The target is an isomerase from Betaproteobacteria.

Target sequence: MLLDEMLKWYEAISPQNLHEIERFYSADAWFKDPFNEVNGAVDIRRIFAHMFETTQKPRFVMRDRVLQGEMVFITWDFVFGLQGKAYSVHGASHLKLNAQGQVCYHRDYWDAAEELFQKLPVIGMPIRWLRRQFALKDLR

Starting minibinder: SEEEREERARFLRELLSEAEEQSREMEPVFAQLLRSARRSGNEDAVRKVIRIARTFADFERNSTKILIELLKQQ

This is the structural model for those sequences.
Amino acid sequence: MLLDEMLKWYEAISPQNLHEIERFYSADAWFKDPFNEVNGAVDIRRIFAHMFETTQKPRFVMRDRVLQGEMVFITWDFVFGLQGKAYSVHGASHLKLNAQGQVCYHRDYWDAAEELFQKLPVIGMPIRWLRRQFALKDLR
Amino acid sequence: SEEEREERARFLRELLSEAEEQSREMEPVFAQLLRSARRSGNEDAVRKVIRIARTFADFERNSTKILIELLKQQ
Repeated sequence: MLLDEMLKWYEAISPQNLHEIERFYSADAWFKDPFNEVNGAVDIRRIFAHMFETTQKPRFVMRDRVLQGEMVFITWDFVFGLQGKAYSVHGASHLKLNAQGQVCYHRDYWDAAEELFQKLPVIGMPIRWLRRQFALKDLR
Repeated sequence: SEEEREERARFLRELLSEAEEQSREMEPVFAQLLRSARRSGNEDAVRKVIRIARTFADFERNSTKILIELLKQQ
């Protein structure tokens, strides 16, 4: 039930509804993606706020879902623009729910090699710039 | 610059390490999920588990291939 609300929220995610992260995630939730590893719903919210600051029209399209016990696996497309170019990253998430139905463990996996790294000139791309687009802790 | 090249190489090696970790962590999980789905007799559940497991395996294979090639270009 709470999971279904969260997935609908992800598909309608915007700067105005980011506060819902603190309802869907436990206060101490662990989150990891290719660019970030944080603890706490507050920092997870900041990761998504940063996404809206650095990418153009970011959105998620949910695909497959398997729920078994408290484990959830989902696949999705992350669609966004960077510097006027459109990207679509196929990804997946491994989630674990606590007894209250909140996400306490969230690990994202990106097939970035297929869509992002093959299309970007990684040799000429400063890693600090790439991290600034997606990484919270590399904003220095 | 050499500093940027070193940072890029470190980032690429970190991503490669994460792809290998993913493979080790998820293999037994998907094996268990698949056994459970097969016992249920739910063919849709079996197909979904296989599709997701393939997606995770493809992520590891694609990431390893591309990241190794990018590291060679350093």

All structures and binding changes here come from a model that evaluates predicted interfaces, and none is measured.

What does reversing a charge with E18R do in the binder's first helix? The variant scores below the starting design. Binder E18 forms a salt bridge with target K32, so arginine plausibly turns an attraction into a repulsion, though the model cannot place this variant reliably enough to tell. The starting design remains the template, the best design so far, on which the next variant is built.

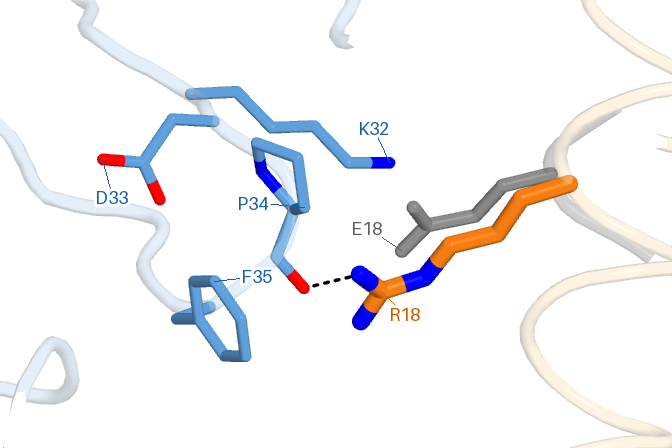
E18R beside target K32, D33, P34 and F35, with the old side chain in gray, the new one in orange and target residues in blue. Here and below, any dashes link polar atoms that lie close in one sampled model; the discussion ignores those that don't recur across predictions.

How does I66W fare in the second helix? The modelled interface improves greatly. Isoleucine rests against target A113 and Q118; tryptophan keeps both, reaches F117 and hydrogen bonds to E114. Its broad ring and polar NH probably suit a target helix that mixes greasy and charged side chains. I66W joins the template.

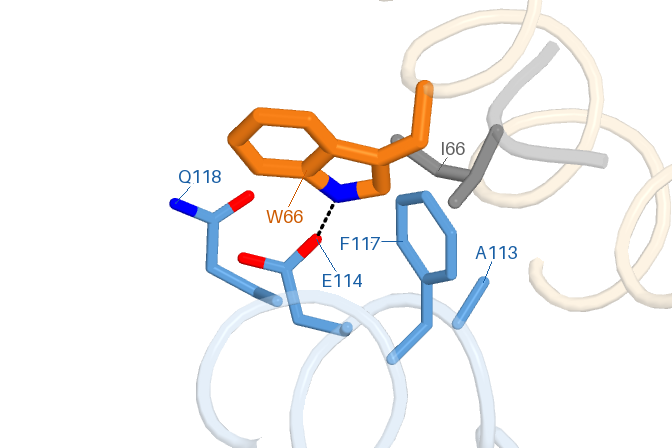
I66W with target A113, E114, F117 and Q118.

Does S40E, in the first helix, make a difference? It is disfavored by the calculation and dropped. Neither serine nor glutamate stays in touch with the target. Binder R8 loses its contact with target P121, but that distant change offers no clear explanation.

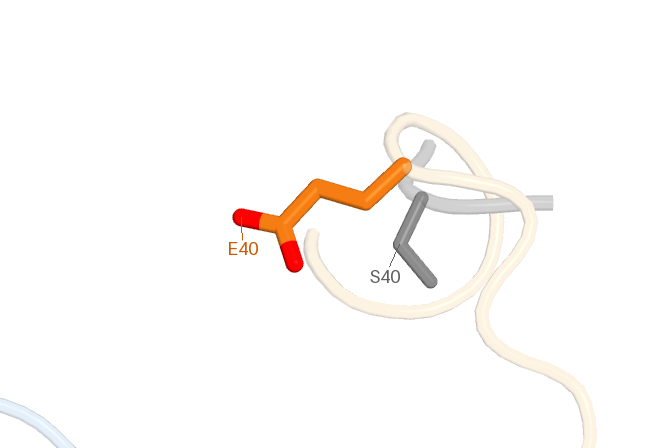
S40E, with no target residue near enough to draw.

What about A45R in the second helix? This replacement is predicted to be advantageous. Alanine has no lasting partner, whereas arginine hydrogen bonds to target Q68 and the backbone of L67. The long side chain seems to reach polar groups that a methyl group cannot. A45R is carried forward.

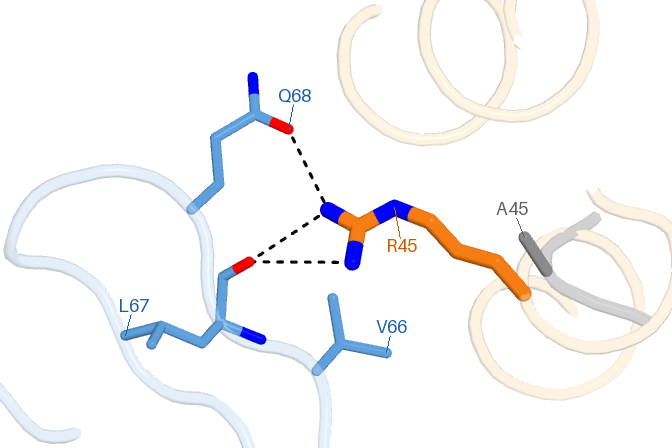
A45R with target V66, L67 and Q68.

What happens when A19Y/A31G/F59R alters both helices at once? The variant scores far below the template, which stays as it is. Binder F59 lies across target G91, A92, Y109, W110 and D111, while arginine meets H90 and forms salt bridges with D111 and E114. Binder Y19 gains contacts with target D111, A112 and A113 that alanine lacks, and position 31 stays out of the interface. The binder also shifts, losing the salt bridge from its E7 to target R128. Tyrosine's bulk may displace it, or glycine may loosen the helix, but the effects cannot be separated.

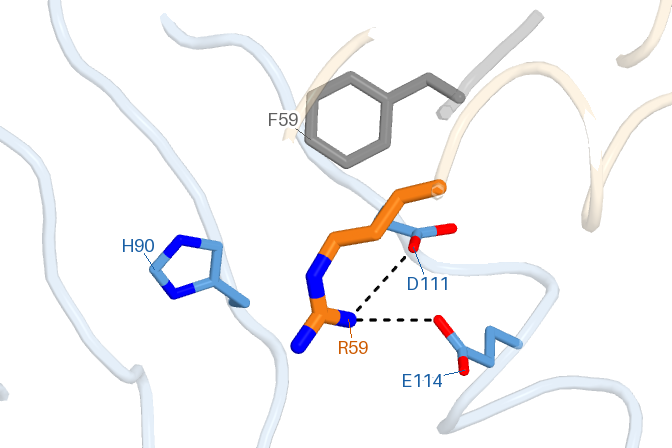
F59R with target H90, D111 and E114, the old binder overlaid on the new pose.

How does the first helix respond to the hydrophobic exchange M26I? The modelled interface deteriorates sharply, so methionine stays. Both side chains touch target F73 and H94, and the contacts do not account for the drop. Isoleucine branches near the backbone and may fit less comfortably than flexible methionine.

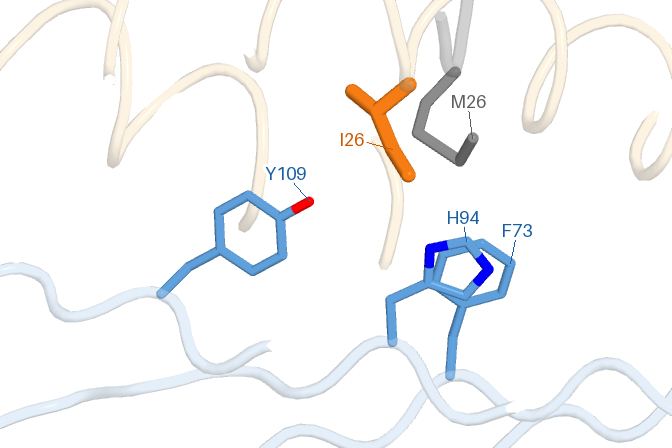
M26I with target F73, H94 and Y109.

What comes of removing a charge from the second helix with E60M? It is predicted to be very damaging and is discarded. Neither residue holds on to the target. Elsewhere, binder L15 gains contacts while R45 loses its hydrogen bond to target L67 and binder I52 leaves target T75. The effect may be indirect, but its cause is unclear.

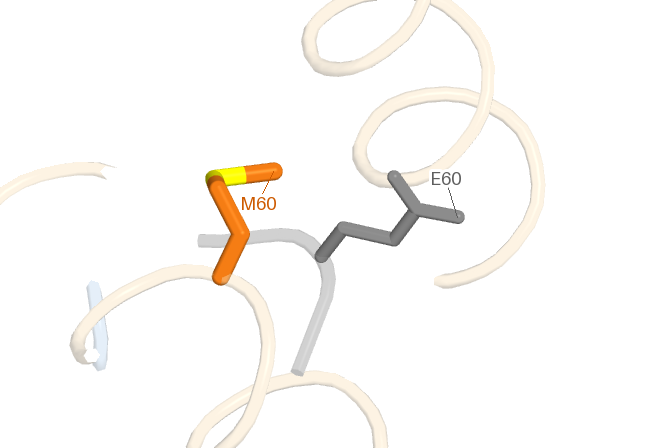
E60M, the old binder overlaid on the new pose, with no target residue in drawing range.

Does shortening an acidic side chain with E7D matter? The variant scores about level with the template, which keeps E7. Near the start of the first helix, glutamate forms a salt bridge with target R128; aspartate touches I127 instead. Binder R8 picks up contacts with target L120 and M125, which may offset the lost bridge.

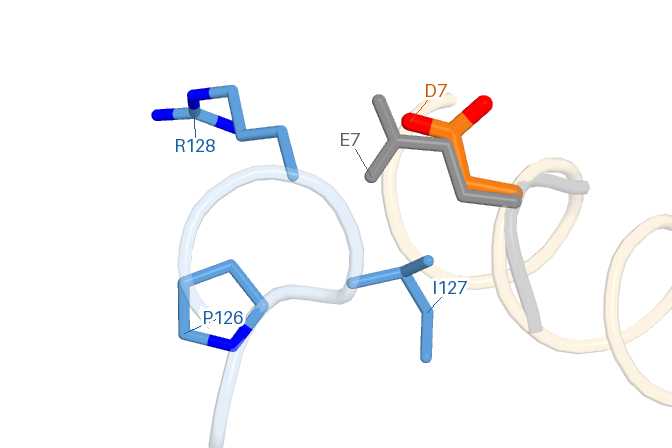
E7D with target P126, I127 and R128.

And if F59L trades a second-helix ring for leucine? The calculation disfavors it, leaving the template unchanged. Leucine retains target G91, A92, Y109 and D111, exchanging W110 for H90, while binder K65 loses a salt bridge with target E114. The smaller side chain may cover this surface less well than a flat ring does.

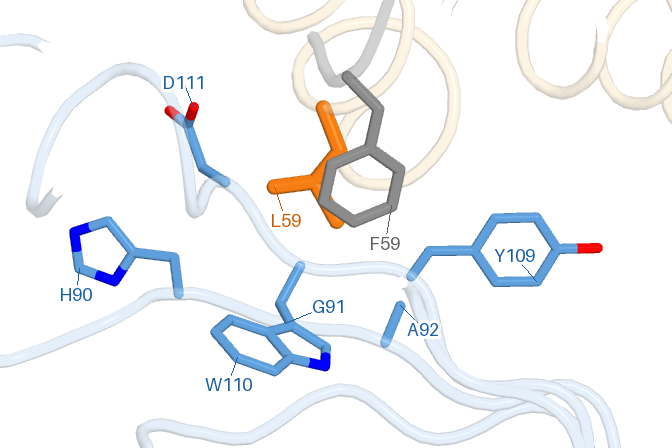
F59L with target H90, G91, A92, Y109, W110 and D111.

What does F59R/R61A/N62R do to the second helix? This variant scores above the template. Binder R59 gives up phenylalanine's packing for a salt bridge with target E115. At binder position 62, asparagine's hydrogen bond to target D111 gives way to a salt bridge with E114. Position 61 has no stable target partner before or after. Two arginines facing adjacent glutamates suggest a good charge match, although no single replacement can take the credit. All three enter the template.

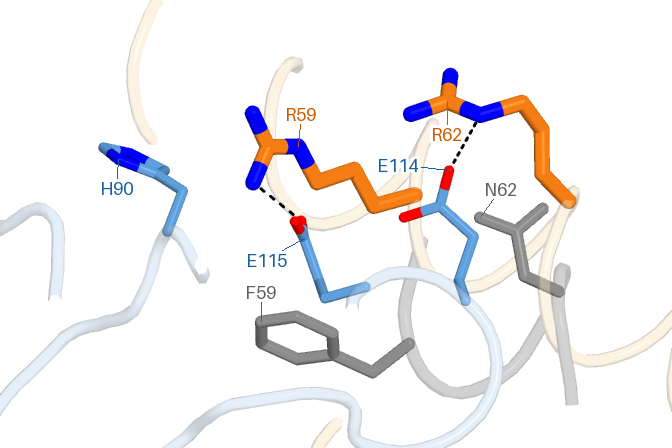
F59R and N62R with target H90, E114 and E115, the old binder overlaid on the new pose.

How does E14H/R39K/F56I compare? It scores below the new template and is set aside. In the first helix, histidine loses E14's salt bridge with target R131, and lysine loses R39's glancing contact with target Q68. In the second, F56 covers target T75, H90, G91 and A92, whereas isoleucine touches F73 instead. Any of these changes could contribute.

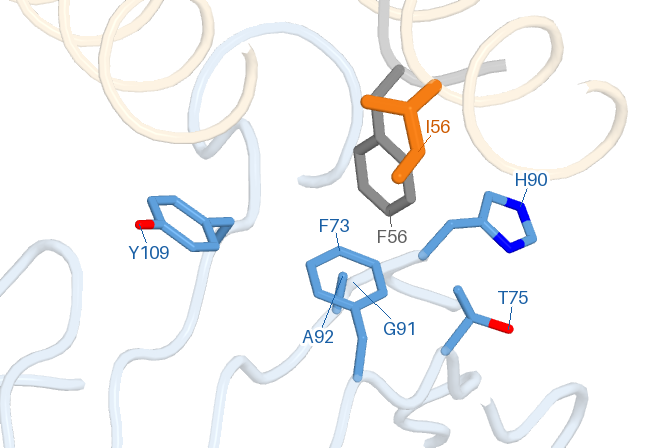
F56I with target F73, T75, H90, G91, A92 and Y109.

What does A19Y do by itself? It is strongly disfavored, and alanine stays. Unlike alanine, tyrosine reaches from the first helix to hydrogen bond with target D111 and the backbone of A112 and A113. Yet hydrogen bonds disappear between binder E25 and target Y109, and between binder R45 and target L67. Making room for the ring probably costs more than its new bonds return.

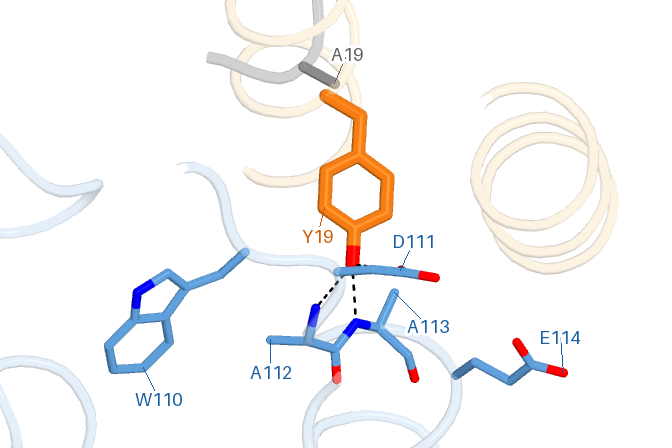
A19Y with target W110, D111, A112, A113 and E114.

Where does F11S/R39L/R59H land? Far below the template, so it is not kept. Binder F11, in the first helix, nestles among target F35, F117, I127 and R131, of which serine retains only I127. Binder L39 does not engage the target, and H59 trades the salt bridge with target E115 for contacts with H90 and D111. The whole binder shifts. Losing both an aromatic anchor and a charge pair is a plausible cause, with the share of each unknown.

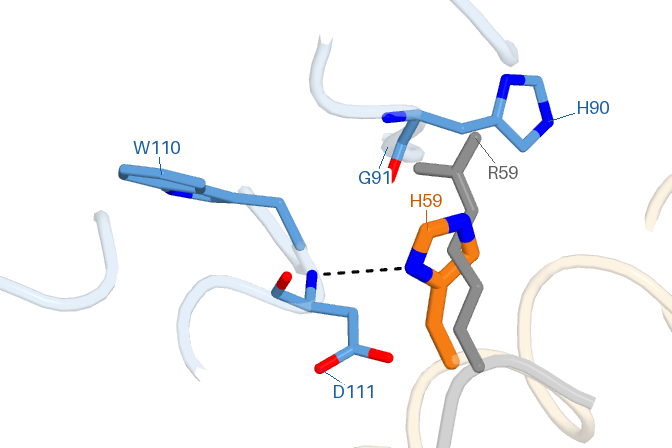
R59H with target H90, G91, W110 and D111, the old binder overlaid on the new pose.

What is the effect of K48L in the second helix? It is predicted to be tolerated, with no clear gain, and the template keeps lysine. Both side chains lie against target D64. Leucine gives up a hydrogen bond to the backbone of target R65 and adds hydrophobic contact with V66, apparently an even trade.

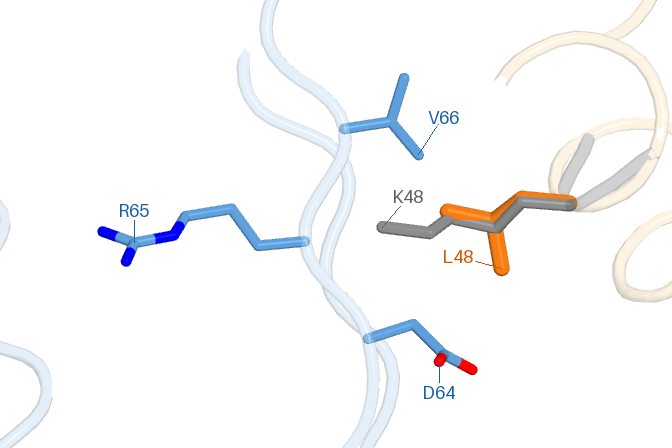
K48L with target D64, R65 and V66.

How is F30L received in the first helix? The modelled interface holds roughly steady, and the replacement is not adopted. Leucine touches target F73 as phenylalanine does, suggesting that this contact does not require an aromatic ring.

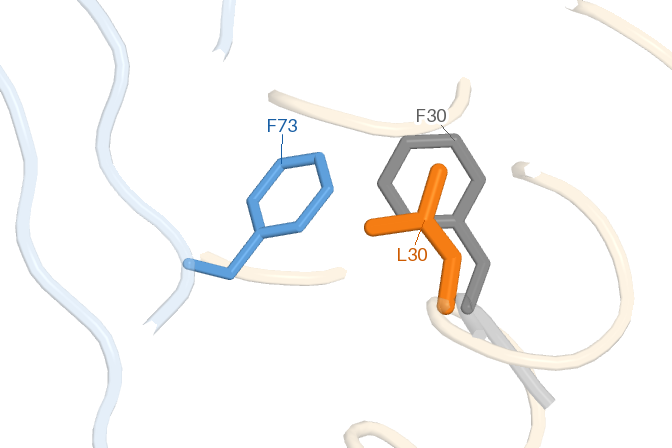
F30L with target F73.

What if F56E puts an acid in place of a second-helix ring? The calculation has little preference, so F56 remains. Glutamate sheds the packing against target T75, H90, G91 and A92 but hydrogen bonds to H90. That bond may compensate, along with new contacts from binder F11 to target L130 and from binder I52 to target F73.

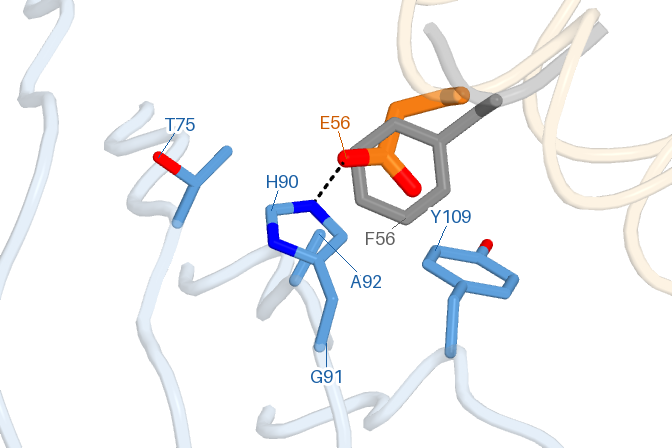
F56E with target T75, H90, G91, A92 and Y109.

Does trimming a first-helix side chain with L33V change anything? It is predicted to be highly damaging, and leucine stays. Leucine spans target V66, M71 and F73, while valine no longer reaches F73. Binder E25 also loses its hydrogen bond to target Y109, and binder F56 leaves target T75. Leucine's extra length appears to help seat the binder on these strands.

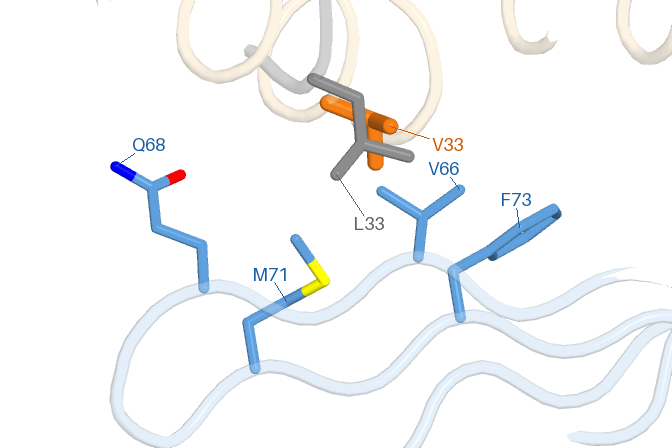
L33V with target V66, Q68, M71 and F73.

The best design overall carries A45R/F59R/R61A/N62R/I66W and scores far above the start, with a confidently predicted interface.

Final sequence: SEEEREERARFLRELLSEAEEQSREMEPVFAQLLRSARRSGNEDRVRKVIRIARTFADREARSTKWLIELLKQQ

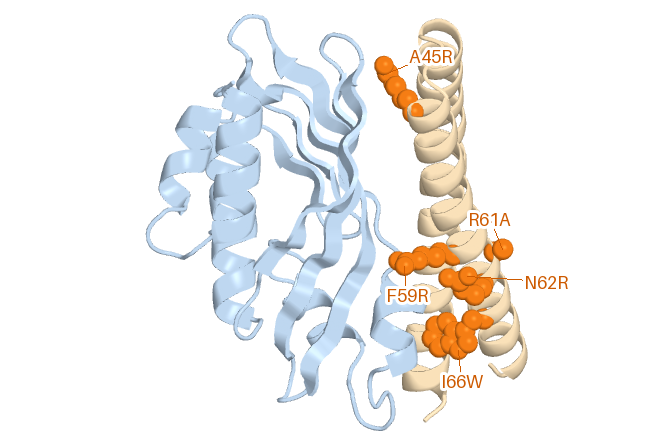
The final complex, with the target in pale blue, the binder in pale orange and side chains that differ from the start as orange spheres.

For this target, the predictions favor a binder with well-fitted hydrophobic anchors. Tryptophan at binder position 66, against target A113, F117 and Q118, gives the clearest gain. Along the target strands around F73 and Y109, leucine is much preferred to valine at binder position 33, and methionine to isoleucine at 26. Binder F11 looks like another anchor, though it is replaced only alongside other residues.

Around those anchors, the calculation favors long polar side chains. Arginine at binder position 45 reaches the backbone of target L67, and arginines at 59 and 62, favored as a package with A61, pair with target E115 and E114. In the final model, the binder's first-helix glutamates at 14, 18, 21 and 25 meet target R131, R107 and K32.

There is predicted room for E7D, F30L, K48L or F56E, each taken singly. The replacements to avoid are a bulky tyrosine at binder position 19, a charge reversal at 18, and the seemingly mild swaps at 26 and 33. S40E and E60M are disfavored too, so a binder position away from the contacts is not necessarily free to change.